# Nanobody mutations at the interface with nuclear receptor 2C2-associated protein

The target is nuclear receptor 2C2-associated protein: MSLIELHEPIIKVSSTYQRDVKNFGKQFMTDNDDETCWNSDQGSPQSILINFEENEVCPKTLICMFQGGFAGKECEIKGFINDTWETITEFYPEDSNNLQSFPLNMTEVCSKFKIIFKSSTDFYGRIIIYKLDLQE

The starting nanobody, numbered sequentially along its chain, is: EVQLVESGGGLVQPGGSLRLSCAASGRTFSFLVMGWFRQAPGQEREFVALISTGSGYTDYSDSAKGRFTISRDNAKNTVYLQMNSLKPEDTGVYFCAAGAGGRRSLDYWGQGTQVTVSS

Predicted structure:
């Protein structure tokens, strides 16, 4: 079950290509349209903040579809637990356009998550994501 | 603004080869992917090949795999399509495209170059 579809959390991103949120904004990661995407600006790291507000959740799987050539390389996801950001899982996507699933080692609930793309398969650090989901 | 100019099309016999070029001009990082599409008379435009301008990631249609190779020269802002073992069904107008998204988020298109595979 998609926690993002169920709870419609607040999503923020570190950057958007040329600040063009109309064409490349964060909303295109969750609109269920394989043709639209979030494009970051250049530079590493890039990040996504997911805030479920009053809903505490325990996701089991991170779902991500990148544009090959602009995929996360060294990545982690953190949860905000007991007033600190704690690492849930480090993950290392394939450089491809395929929908990818990353199991999460999470045993507690929290309402805020941060996905950090420490590096990118793009030399300039850009990240392009067509789909992003957290599933229980 | 990005402008795309294709060249290298022509008439070739079955089994022959052609190399298409697509020269891009304009903003240095106005596009993140470039690719080739083709259109036969009376048919919809179809995907052929895609290359990222970053890591050089490539993707091909099933009909292109093993016969066509997409490559790039970032210094010249030029993308190439090497077409080998050409068949009559490869006949059509080949379009270069570029954009900041994936296959269907390509905002810039060239005018096309004709490829005809016939004896």
């Amino acid at each position: 079950m998609s926690l993002i579809e169920l709870h419609e959390p607040i999503i923020k991103v570190s950057s958007t290509y040329q600040r063009d949120v109309k064409n490349f904004g964060k909303q295109f990661m969750t609109d269920n349209d394989d043709e639209t995407c979030w494009n970051s600006d250049q530079g590493s790291p890039q990040s996504i903040l997911i805030n479920f507000e009053e809903n505490e959740v325990c996701p089991k799987t991170l779902i991500c579809m990148f544009q090959g050539g602009f995929a996360g390389k060294e990545c982690e996801i953190k949860g905000f637990i007991n007033d600190t950001w704690e690492t849930i899982t480090e993950f290392y996507p394939e450089d491809s356009n395929n929908l990818q699933s990353f199991p999460l080692n999470m045993t507690e609930v929290c309402s805020k998550f941060k996905i950090i793309f420490k590096s990118s398969t793009d030399f300039y650090g850009r990240i392009i994501i067509y789909k992003l989901d957290l599933q229980e | 603004e990005v402008q795309l100019v294709e060249s290298g099309g022509g008439l070739v016999q079955p089994g022959g080869s052609l190399r298409l070029s697509c020269a891009a001009s304009g903003r240095t990082f106005s596009f993140l992917v470039m690719g080739w599409f083709r259109q036969a008379p009376g048919q919809e435009r179809e995907f052929v090949a895609l290359i990222s301008t970053g890591s050089g990631y490539t993707d091909y249609s099933d009909s292109a795999k093993g016969r066509f190779t997409i490559s790039r020269d970032n210094a010249k802002n030029t993308v190439y399509l090497q077409m080998n073992s050409l068949k009559p069904e490869d006949t059509g107008v080949y379009f270069c495209a570029a954009g900041a998204g994936g296959r269907r988020s390509l905002d810039y298109w060239g005018q096309g170059t004709q490829v005809t595979v016939s004896s």

All structures and effects described here are computational predictions, and none has been confirmed by experiment.

## CDR1 and the other binding loops

Round 1 makes F29I in CDR1, replacing an aromatic ring with a branched aliphatic side chain. The starting nanobody cannot be placed reliably on the target, so its contacts are unknown. The variant is expected to bind about as well as the start. Its placement is also uncertain, and the starting sequence remains the current lead.

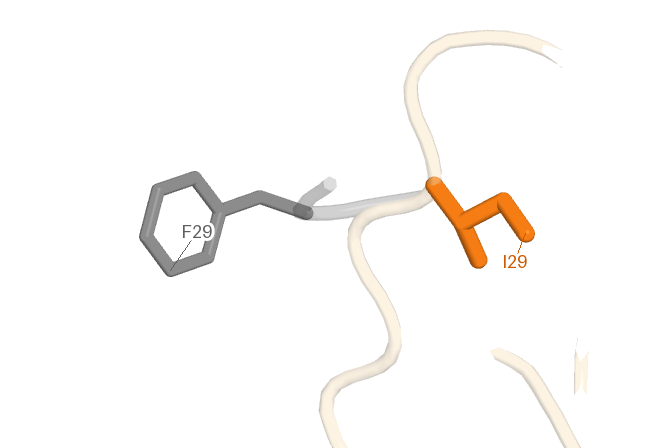
F29I is overlaid on the earlier binder, with the old side chain gray and the new one orange; target residues, otherwise blue, are too distant to be drawn. Only one of the repeated predictions is pictured each time, with dashes for its possible hydrogen bonds; only those that persist from model to model count as bonds in the text.

Round 2 combines L32N/G54L/G101D, one mutation in each CDR, at positions with no assignable partners. If these are introduced, the predicted verdict is impaired binding. No dependable binding mode emerges to explain the loss or tie it to one mutation, and the set is dropped.

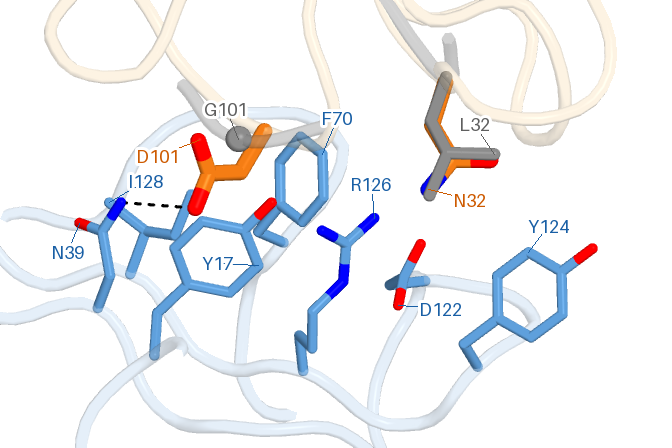
L32N and G101D are shown in overlay near target Tyr17, Asn39, Phe70, Arg126 and Ile128.

Round 3 enlarges a CDR1 aromatic, whose contacts are likewise undefined, through F31W. In the prediction, the mutant looks neither better nor worse than the current lead. The indole does not settle the nanobody's position, and Phe31 stays.

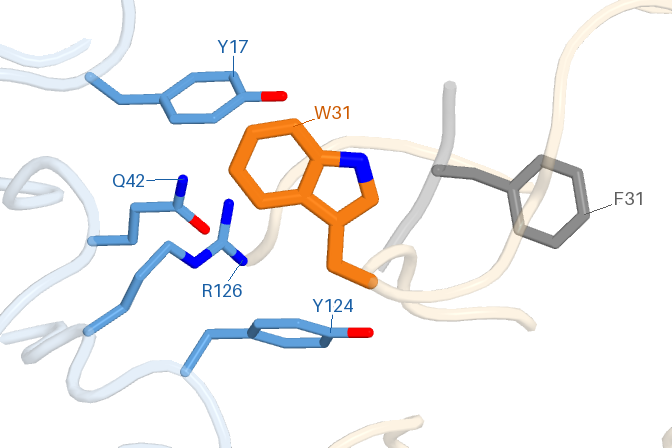
F31W is shown in overlay beside target Tyr17, Gln42, Tyr124 and Arg126.

Round 4 tests S55T, adding a methyl group to a CDR2 serine with no established partner. When this mutation enters the binder, computed affinity holds. The binding mode is still unresolved, and the mutation is not kept.

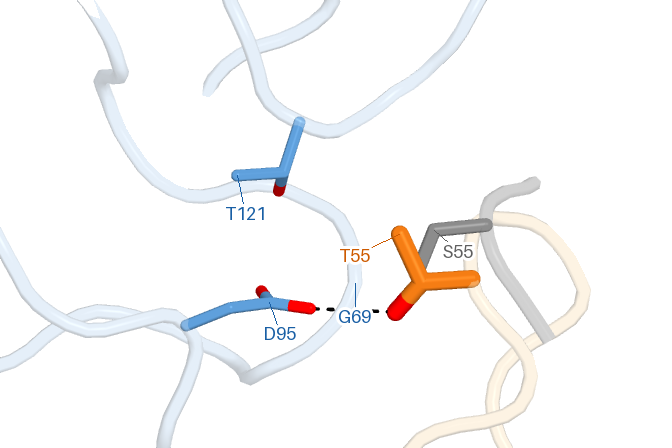
S55T appears with target Gly69, Asp95 and Thr121.

Round 5 introduces L32K/G54A, a positive charge in CDR1 and a methyl group in CDR2, again without known prior contacts. Modelled binding deteriorates, and the pair is discarded with no reliable contacts to explain why. Both weakened variants so far make position 32 polar and remove Gly54, so either change could be responsible.

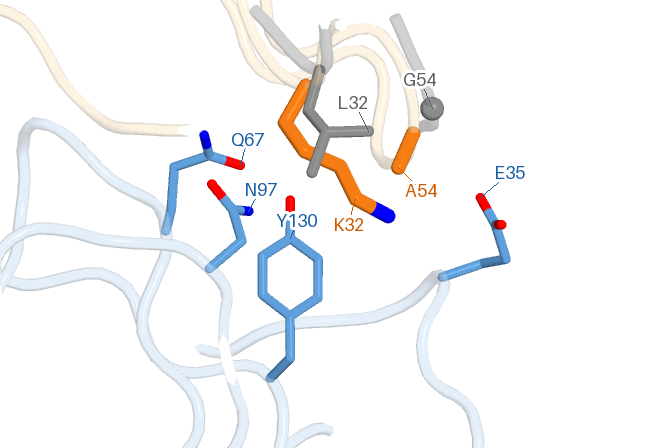
L32K/G54A is shown in overlay near target Glu35, Gln67, Asn97 and Tyr130.

Round 6 replaces the same unplaced CDR1 leucine with an aromatic residue. With L32F, predicted binding improves, and the variant becomes the current lead. The nanobody now adopts a defined position, although Phe32 itself has no consistent partner on the target. Direct contacts therefore do not explain the gain.

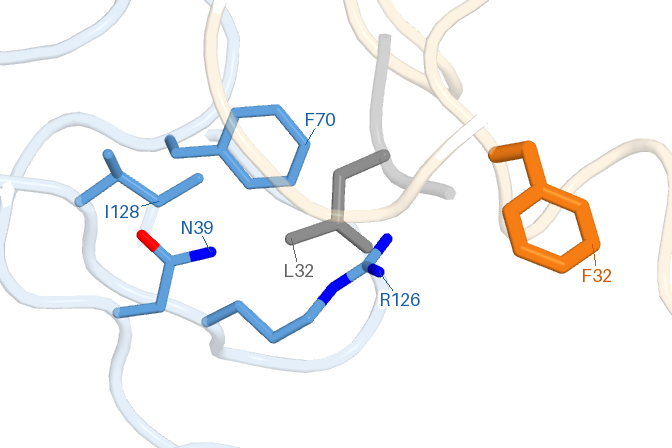
L32F appears with target Asn39, Phe70, Arg126 and Ile128.

Round 7 makes F31D. In the current lead, binder Phe31 rests against target Tyr17, Gln42, Tyr124 and Arg126, and its backbone hydrogen-bonds to that arginine. The variant is predicted to bind as well as the current lead and is not adopted. Asp31 loses the packing but keeps the backbone bond. Elsewhere, new hydrogen bonds reach target Gly68 and Arg126, while those to target Asp122 and Asp95 disappear. The ring at position 31 seems dispensable.

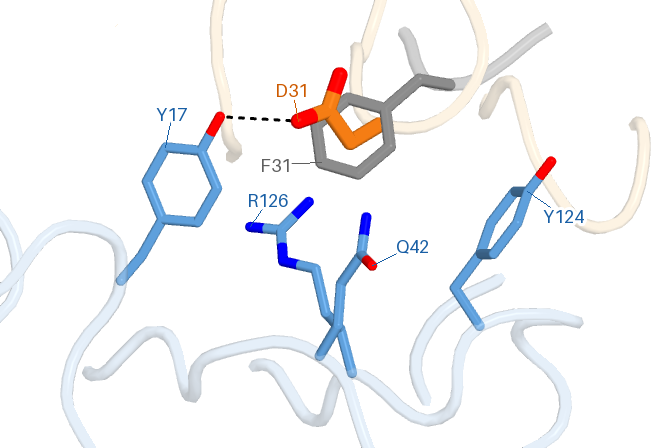
F31D is drawn beside target Tyr17, Gln42, Tyr124 and Arg126.

## CDR2 beside target Asp95

Round 8 applies S55N to a binder serine that hydrogen-bonds to target Asp95. The computed verdict for binding is improvement, and Asn55 is carried forward. The bond to Asp95 persists while the nanobody shifts. Binder Phe32 now lies against target Tyr17, Phe70 and Arg126, whereas binder Phe31 gives up its contacts with target Tyr17 and Tyr124 and its backbone bond. The longer amide may preserve the polar link while allowing CDR1 to seat differently.

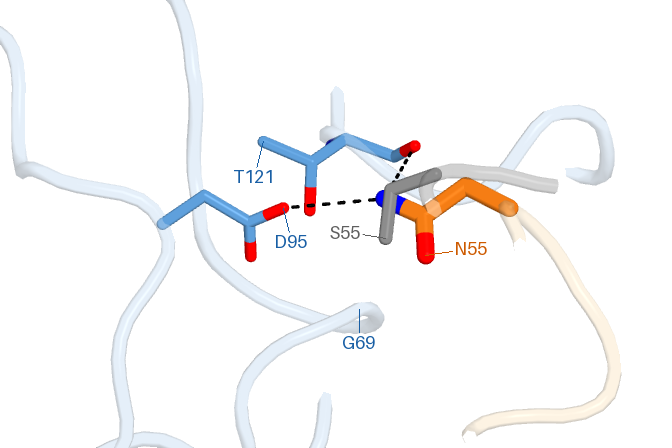
S55N is drawn with target Gly69, Asp95 and Thr121.

Round 9 exchanges that asparagine, the partner of target Asp95, through N55T. The mutant looks like a step backward in predicted binding, so Asn55 remains. Thr55 still bonds to Asp95 and even adds contacts with target Gly69 and Thr121, so the contacts alone do not explain the decline. Asparagine has now outperformed both short hydroxyl residues, suggesting that its reach or bonding geometry matters.

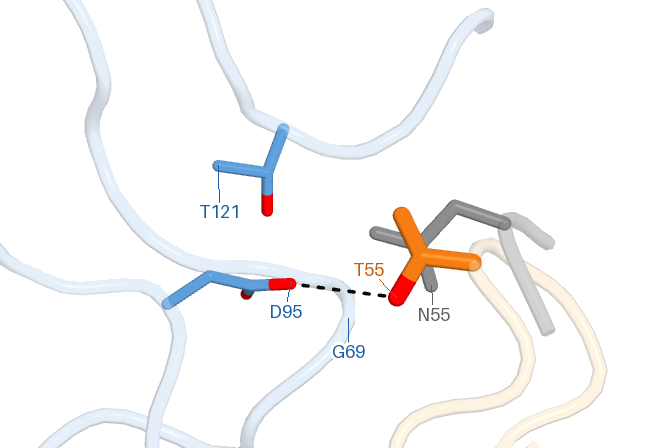
N55T is drawn with target Gly69, Asp95 and Thr121.

## CDR3 and binder position 32

Round 10 combines F32L/A100G/R104K. Binder Phe32 sits among target Tyr17, Asn39, Phe70, Arg126 and Ile128. In CDR3, Ala100 meets target Tyr17 and Phe24 and bonds through its backbone to target Asn39, while Arg104 leans on target Glu35. When all three mutations are made, predicted affinity rises, and all are retained.

Leu32 keeps the same partners, and Gly100 only grazes the target, with the backbone of binder Gly101 taking over the bond to Asn39. Lys104 forms a salt bridge with target Asp33 and a main-chain hydrogen bond with target Glu35, lying along Glu35 and Thr36. Binder Ser30 and Ser105 gain hydrogen bonds to target Tyr17 and Asn23, respectively. The fit of lysine to this acidic loop is a plausible contributor, but it is not tested alone.

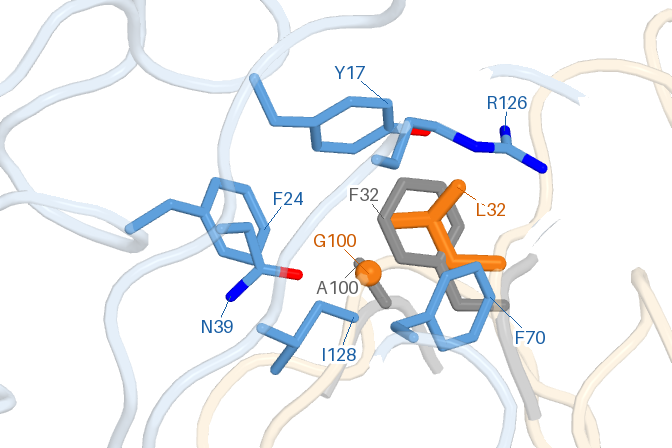
F32L and A100G appear among target Tyr17, Phe24, Asn39, Phe70, Arg126 and Ile128.

Round 11 makes G101A at the binder glycine whose backbone bonds to target Asn39. Modelled binding improves, giving a new current lead. Ala101 preserves that bond and adds contact with target Ile128, although binder Ser52 loses its bond to the backbone of target Gly68. A methyl group against the nonpolar isoleucine may supply the benefit in this background.

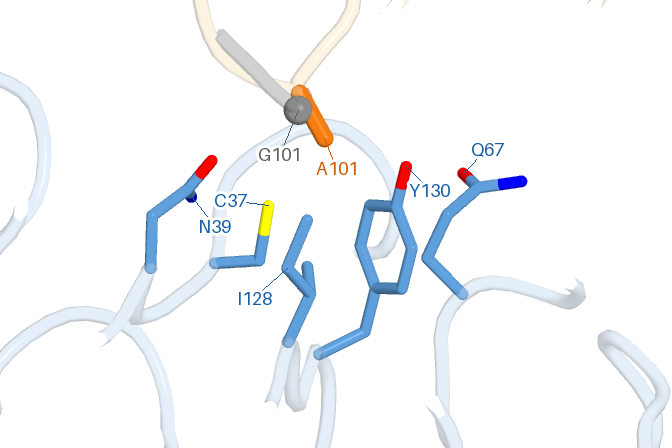
G101A appears with target Cys37, Asn39, Gln67, Ile128 and Tyr130.

Round 12 tests L32M/S105Y. Binder Leu32 occupies the patch around target Tyr17 and Phe70, while binder Ser105 touches target Phe24 and bonds to the backbone of target Asn23. With this pair, computed binding improves, and both mutations are kept. Met32 retains the leucine's partners, and Tyr105 trades the hydrogen bond for packing against the helical Asn23 and Phe24. Binder Asp59 and Arg103 also gain contact with target Asn97 and Tyr130, respectively. Either the flexibility of methionine or the broad face of tyrosine could improve the fit.

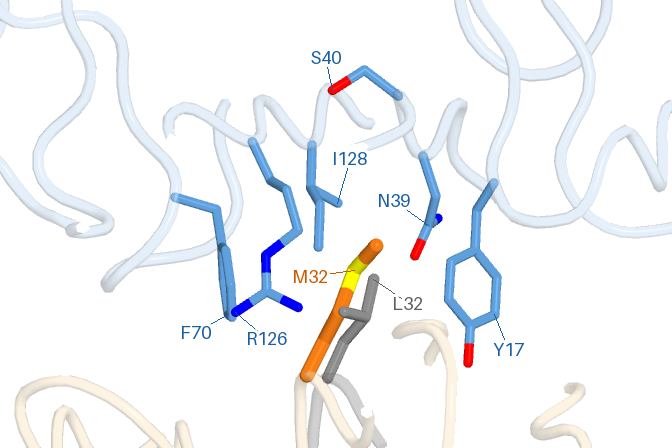
L32M is shown among target Tyr17, Asn39, Ser40, Phe70, Arg126 and Ile128.

Round 13 introduces A101G/D107G. Binder Ala101 contacts target Asn39 and Ile128. Binder Asp107 hydrogen-bonds to target Tyr17, touches target Phe24 and lies near target Asp20. The variant is expected to bind more tightly than the current lead and replaces it.

Gly101 keeps the backbone bond but loses the Ile128 contact, and Gly107 has no persistent partner. In CDR2, Leu50 gains contact with target Gln67, Tyr57 with target Gly69, and Asn55 bonds to the backbone of target Thr121. Because alanine was preferable at position 101 in round 11, relief of repulsion between the two aspartates is a reasonable explanation, although D107G is not isolated.

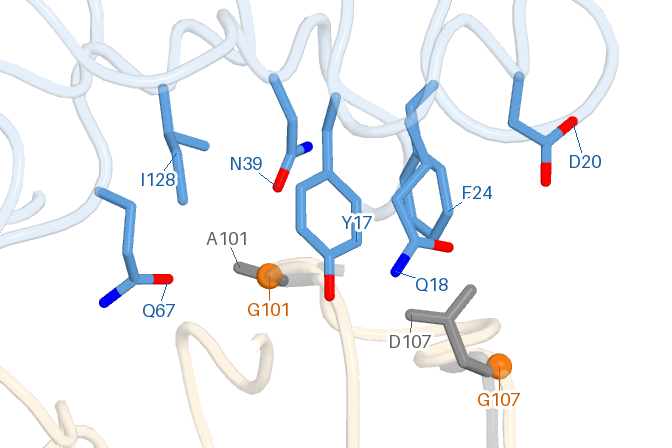
A101G/D107G is shown with target Tyr17, Asp20, Phe24, Asn39 and Ile128.

## CDR2 along the target's Gln67–Phe70 loop

Round 14 makes Y57E/L106S. Binder Tyr57 covers target Gly68, Gly69, Asp95 and Ser96, while Leu106 in CDR3 only brushes target Phe24. If the pair is introduced, the predicted verdict is severe impairment, and the current lead stands. Glu57 hydrogen-bonds to target Gln67 and the backbones of target Gly68 and Asn97, and Ser106 stays peripheral. However, the nanobody moves, and its Ser30, Val33 and Leu50 lose interactions with target Tyr17, Phe70 and Gln67, respectively. The new polar bonds probably cannot replace a ring lying over exposed glycine backbone, though L106S may contribute.

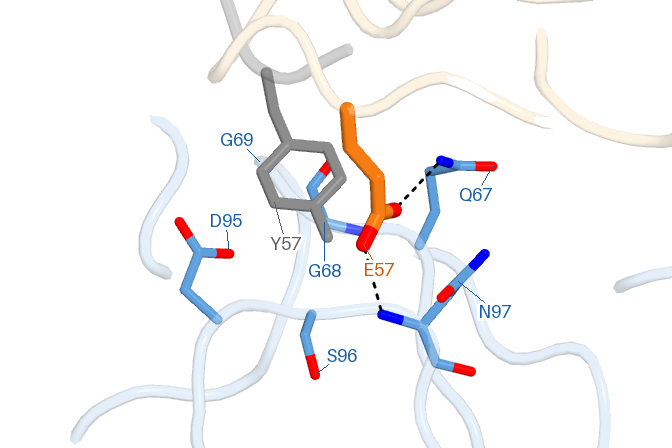
Y57E appears beside target Gln67, Gly68, Gly69, Asp95, Ser96 and Asn97.

Round 15 tests M32L/N55Y. Binder Met32 fills the patch around target Tyr17 and Phe70, and binder Asn55 links target Asp95 with the backbone of target Thr121. In the prediction, the mutant looks like a large step backward and is rejected. Leu32 keeps the methionine's partners except target Asn39. Tyr55 forms neither hydrogen bond and scarcely reaches Asp95, while binder Tyr57 loses contact with target Gly69 and Asp95. Since leucine served in earlier leads, the bulky residue at position 55 is the likelier cause.

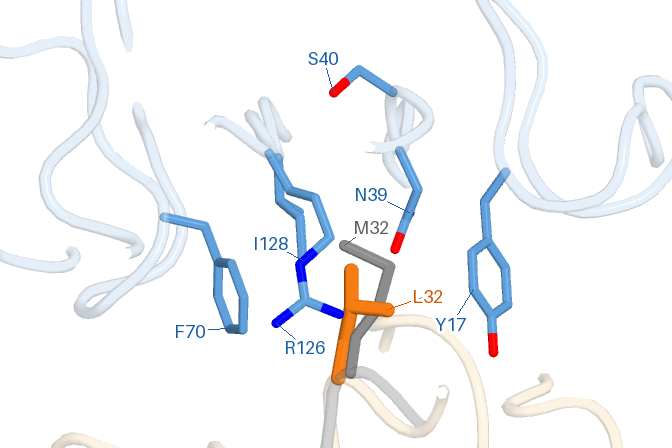
M32L is shown among target Tyr17, Asn39, Ser40, Phe70, Arg126 and Ile128.

Round 16 applies Y57H alone to the binder tyrosine spanning target Gly68, Gly69, Asp95 and Ser96. When histidine takes its place, modelled affinity falls, so Tyr57 is retained. His57 reaches only Gly68. Binder Asn55 also loses its bond to target Thr121, and binder Asp59 its packing against target Gln67. The smaller ring appears unable to bridge the two target loops.

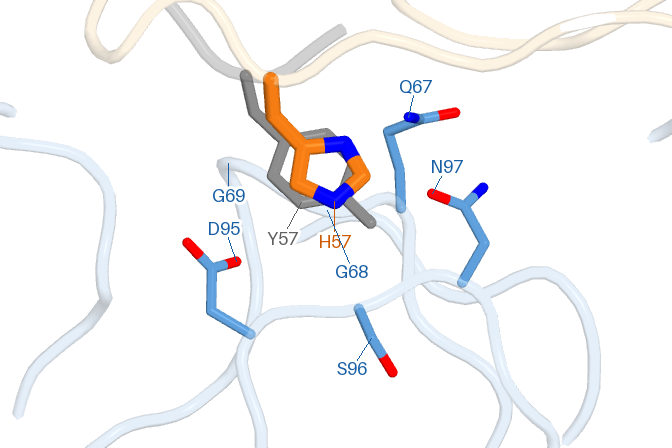
Y57H is drawn with target Gln67, Gly68, Gly69, Asp95, Ser96 and Asn97.

Round 17 combines S52D/G101R/G102T. Binder Ser52 abuts target Phe70, binder Gly101 bonds to target Asn39, and binder Gly102 skims target Glu35, Cys37 and Tyr130. Predicted binding deteriorates sharply, and the set is discarded. The nanobody can no longer be placed reliably. A charge beside Phe70 or crowding at the CDR3 glycines could be responsible, but these causes cannot be separated.

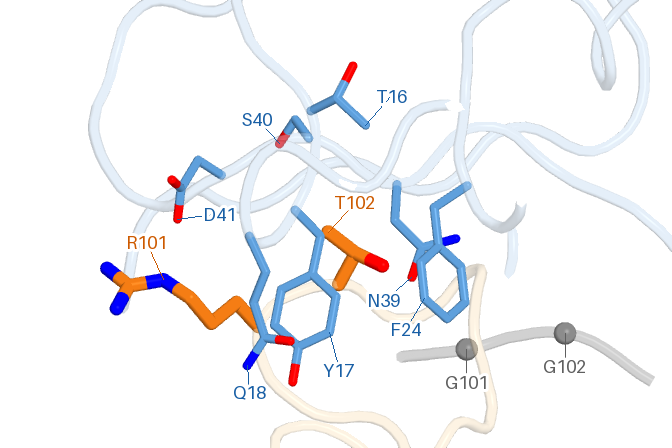
G101R and G102T are superposed on the earlier complex near target Tyr17, Gln18, Phe24 and Asn39.

Round 18 makes Y57P, removing the binder ring that lies across target Gly68, Gly69, Asp95 and Ser96. With proline, computed binding weakens greatly, and the current lead is unchanged. No dependable binding mode remains. Loss of the broad aromatic surface fits the other results at this position, and proline may also distort the CDR2 backbone.

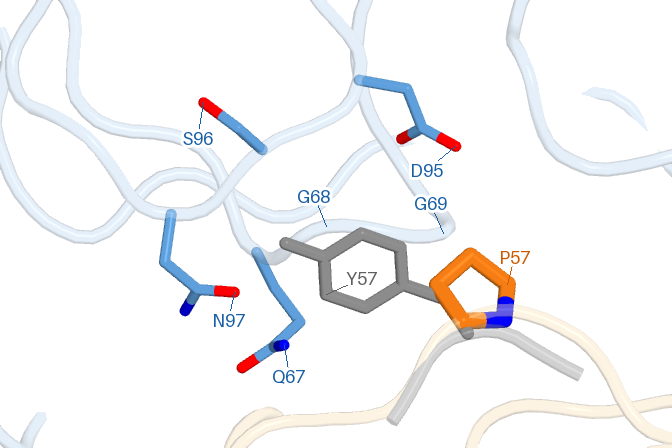
Y57P is superposed on the earlier complex beside target Gly68, Gly69, Asp95 and Ser96.

## The assembled interface

The best design is the lead from round 13, carrying L32M/S55N/A100G/R104K/S105Y/D107G relative to the start. It is predicted to bind far better than the starting nanobody, through a confidently modelled interface.

Its sequence is: EVQLVESGGGLVQPGGSLRLSCAASGRTFSFMVMGWFRQAPGQEREFVALISTGNGYTDYSDSAKGRFTISRDNAKNTVYLQMNSLKPEDTGVYFCAAGGGGRKYLGYWGQGTQVTVSS

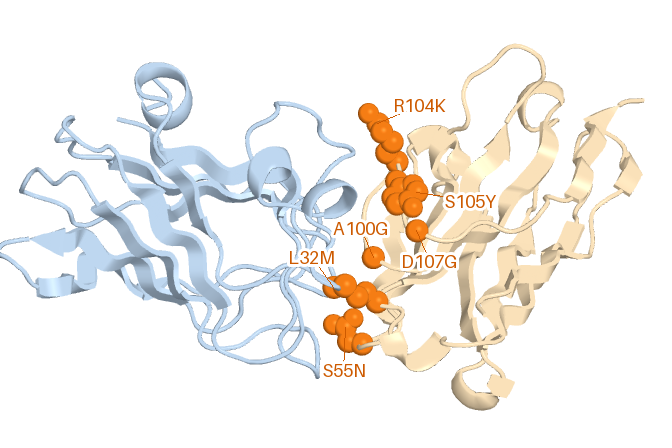
The whole complex shows the target in pale blue and the binder in pale orange, with side chains that differ from the start as orange spheres.

In CDR2, the predictions favor a broad aromatic ring at position 57, where tyrosine spans the target's Gly68–Gly69 and Asp95–Ser96 segments, and asparagine at 55 to bond with target Asp95 and Thr121. Binder Leu50, Ser52 and Asp59 add contacts around target Gln67, Phe70 and Asn97. In CDR1, they favor a hydrophobic residue at 32, here methionine, against target Tyr17, Phe70 and Ile128, supported by binder Ser30 and Val33.

In CDR3, the favored designs keep positions 100–102 small, with a backbone bond to target Asn39. Binder Arg103 and Lys104 follow the target's acidic Asp33–Glu35 stretch, binder Tyr105 covers target Asn23 and Phe24, and position 107 carries no negative charge near target Asp20. Most of these CDR3 preferences rest on combined mutations.

The predictions argue against histidine or proline at binder position 57 and short hydroxyl residues at 55. With less certainty, they also disfavor glutamate at 57, a bulky ring at 55, polar residues at 32, replacement of Gly54, an acid at 52 and larger side chains at 101–102.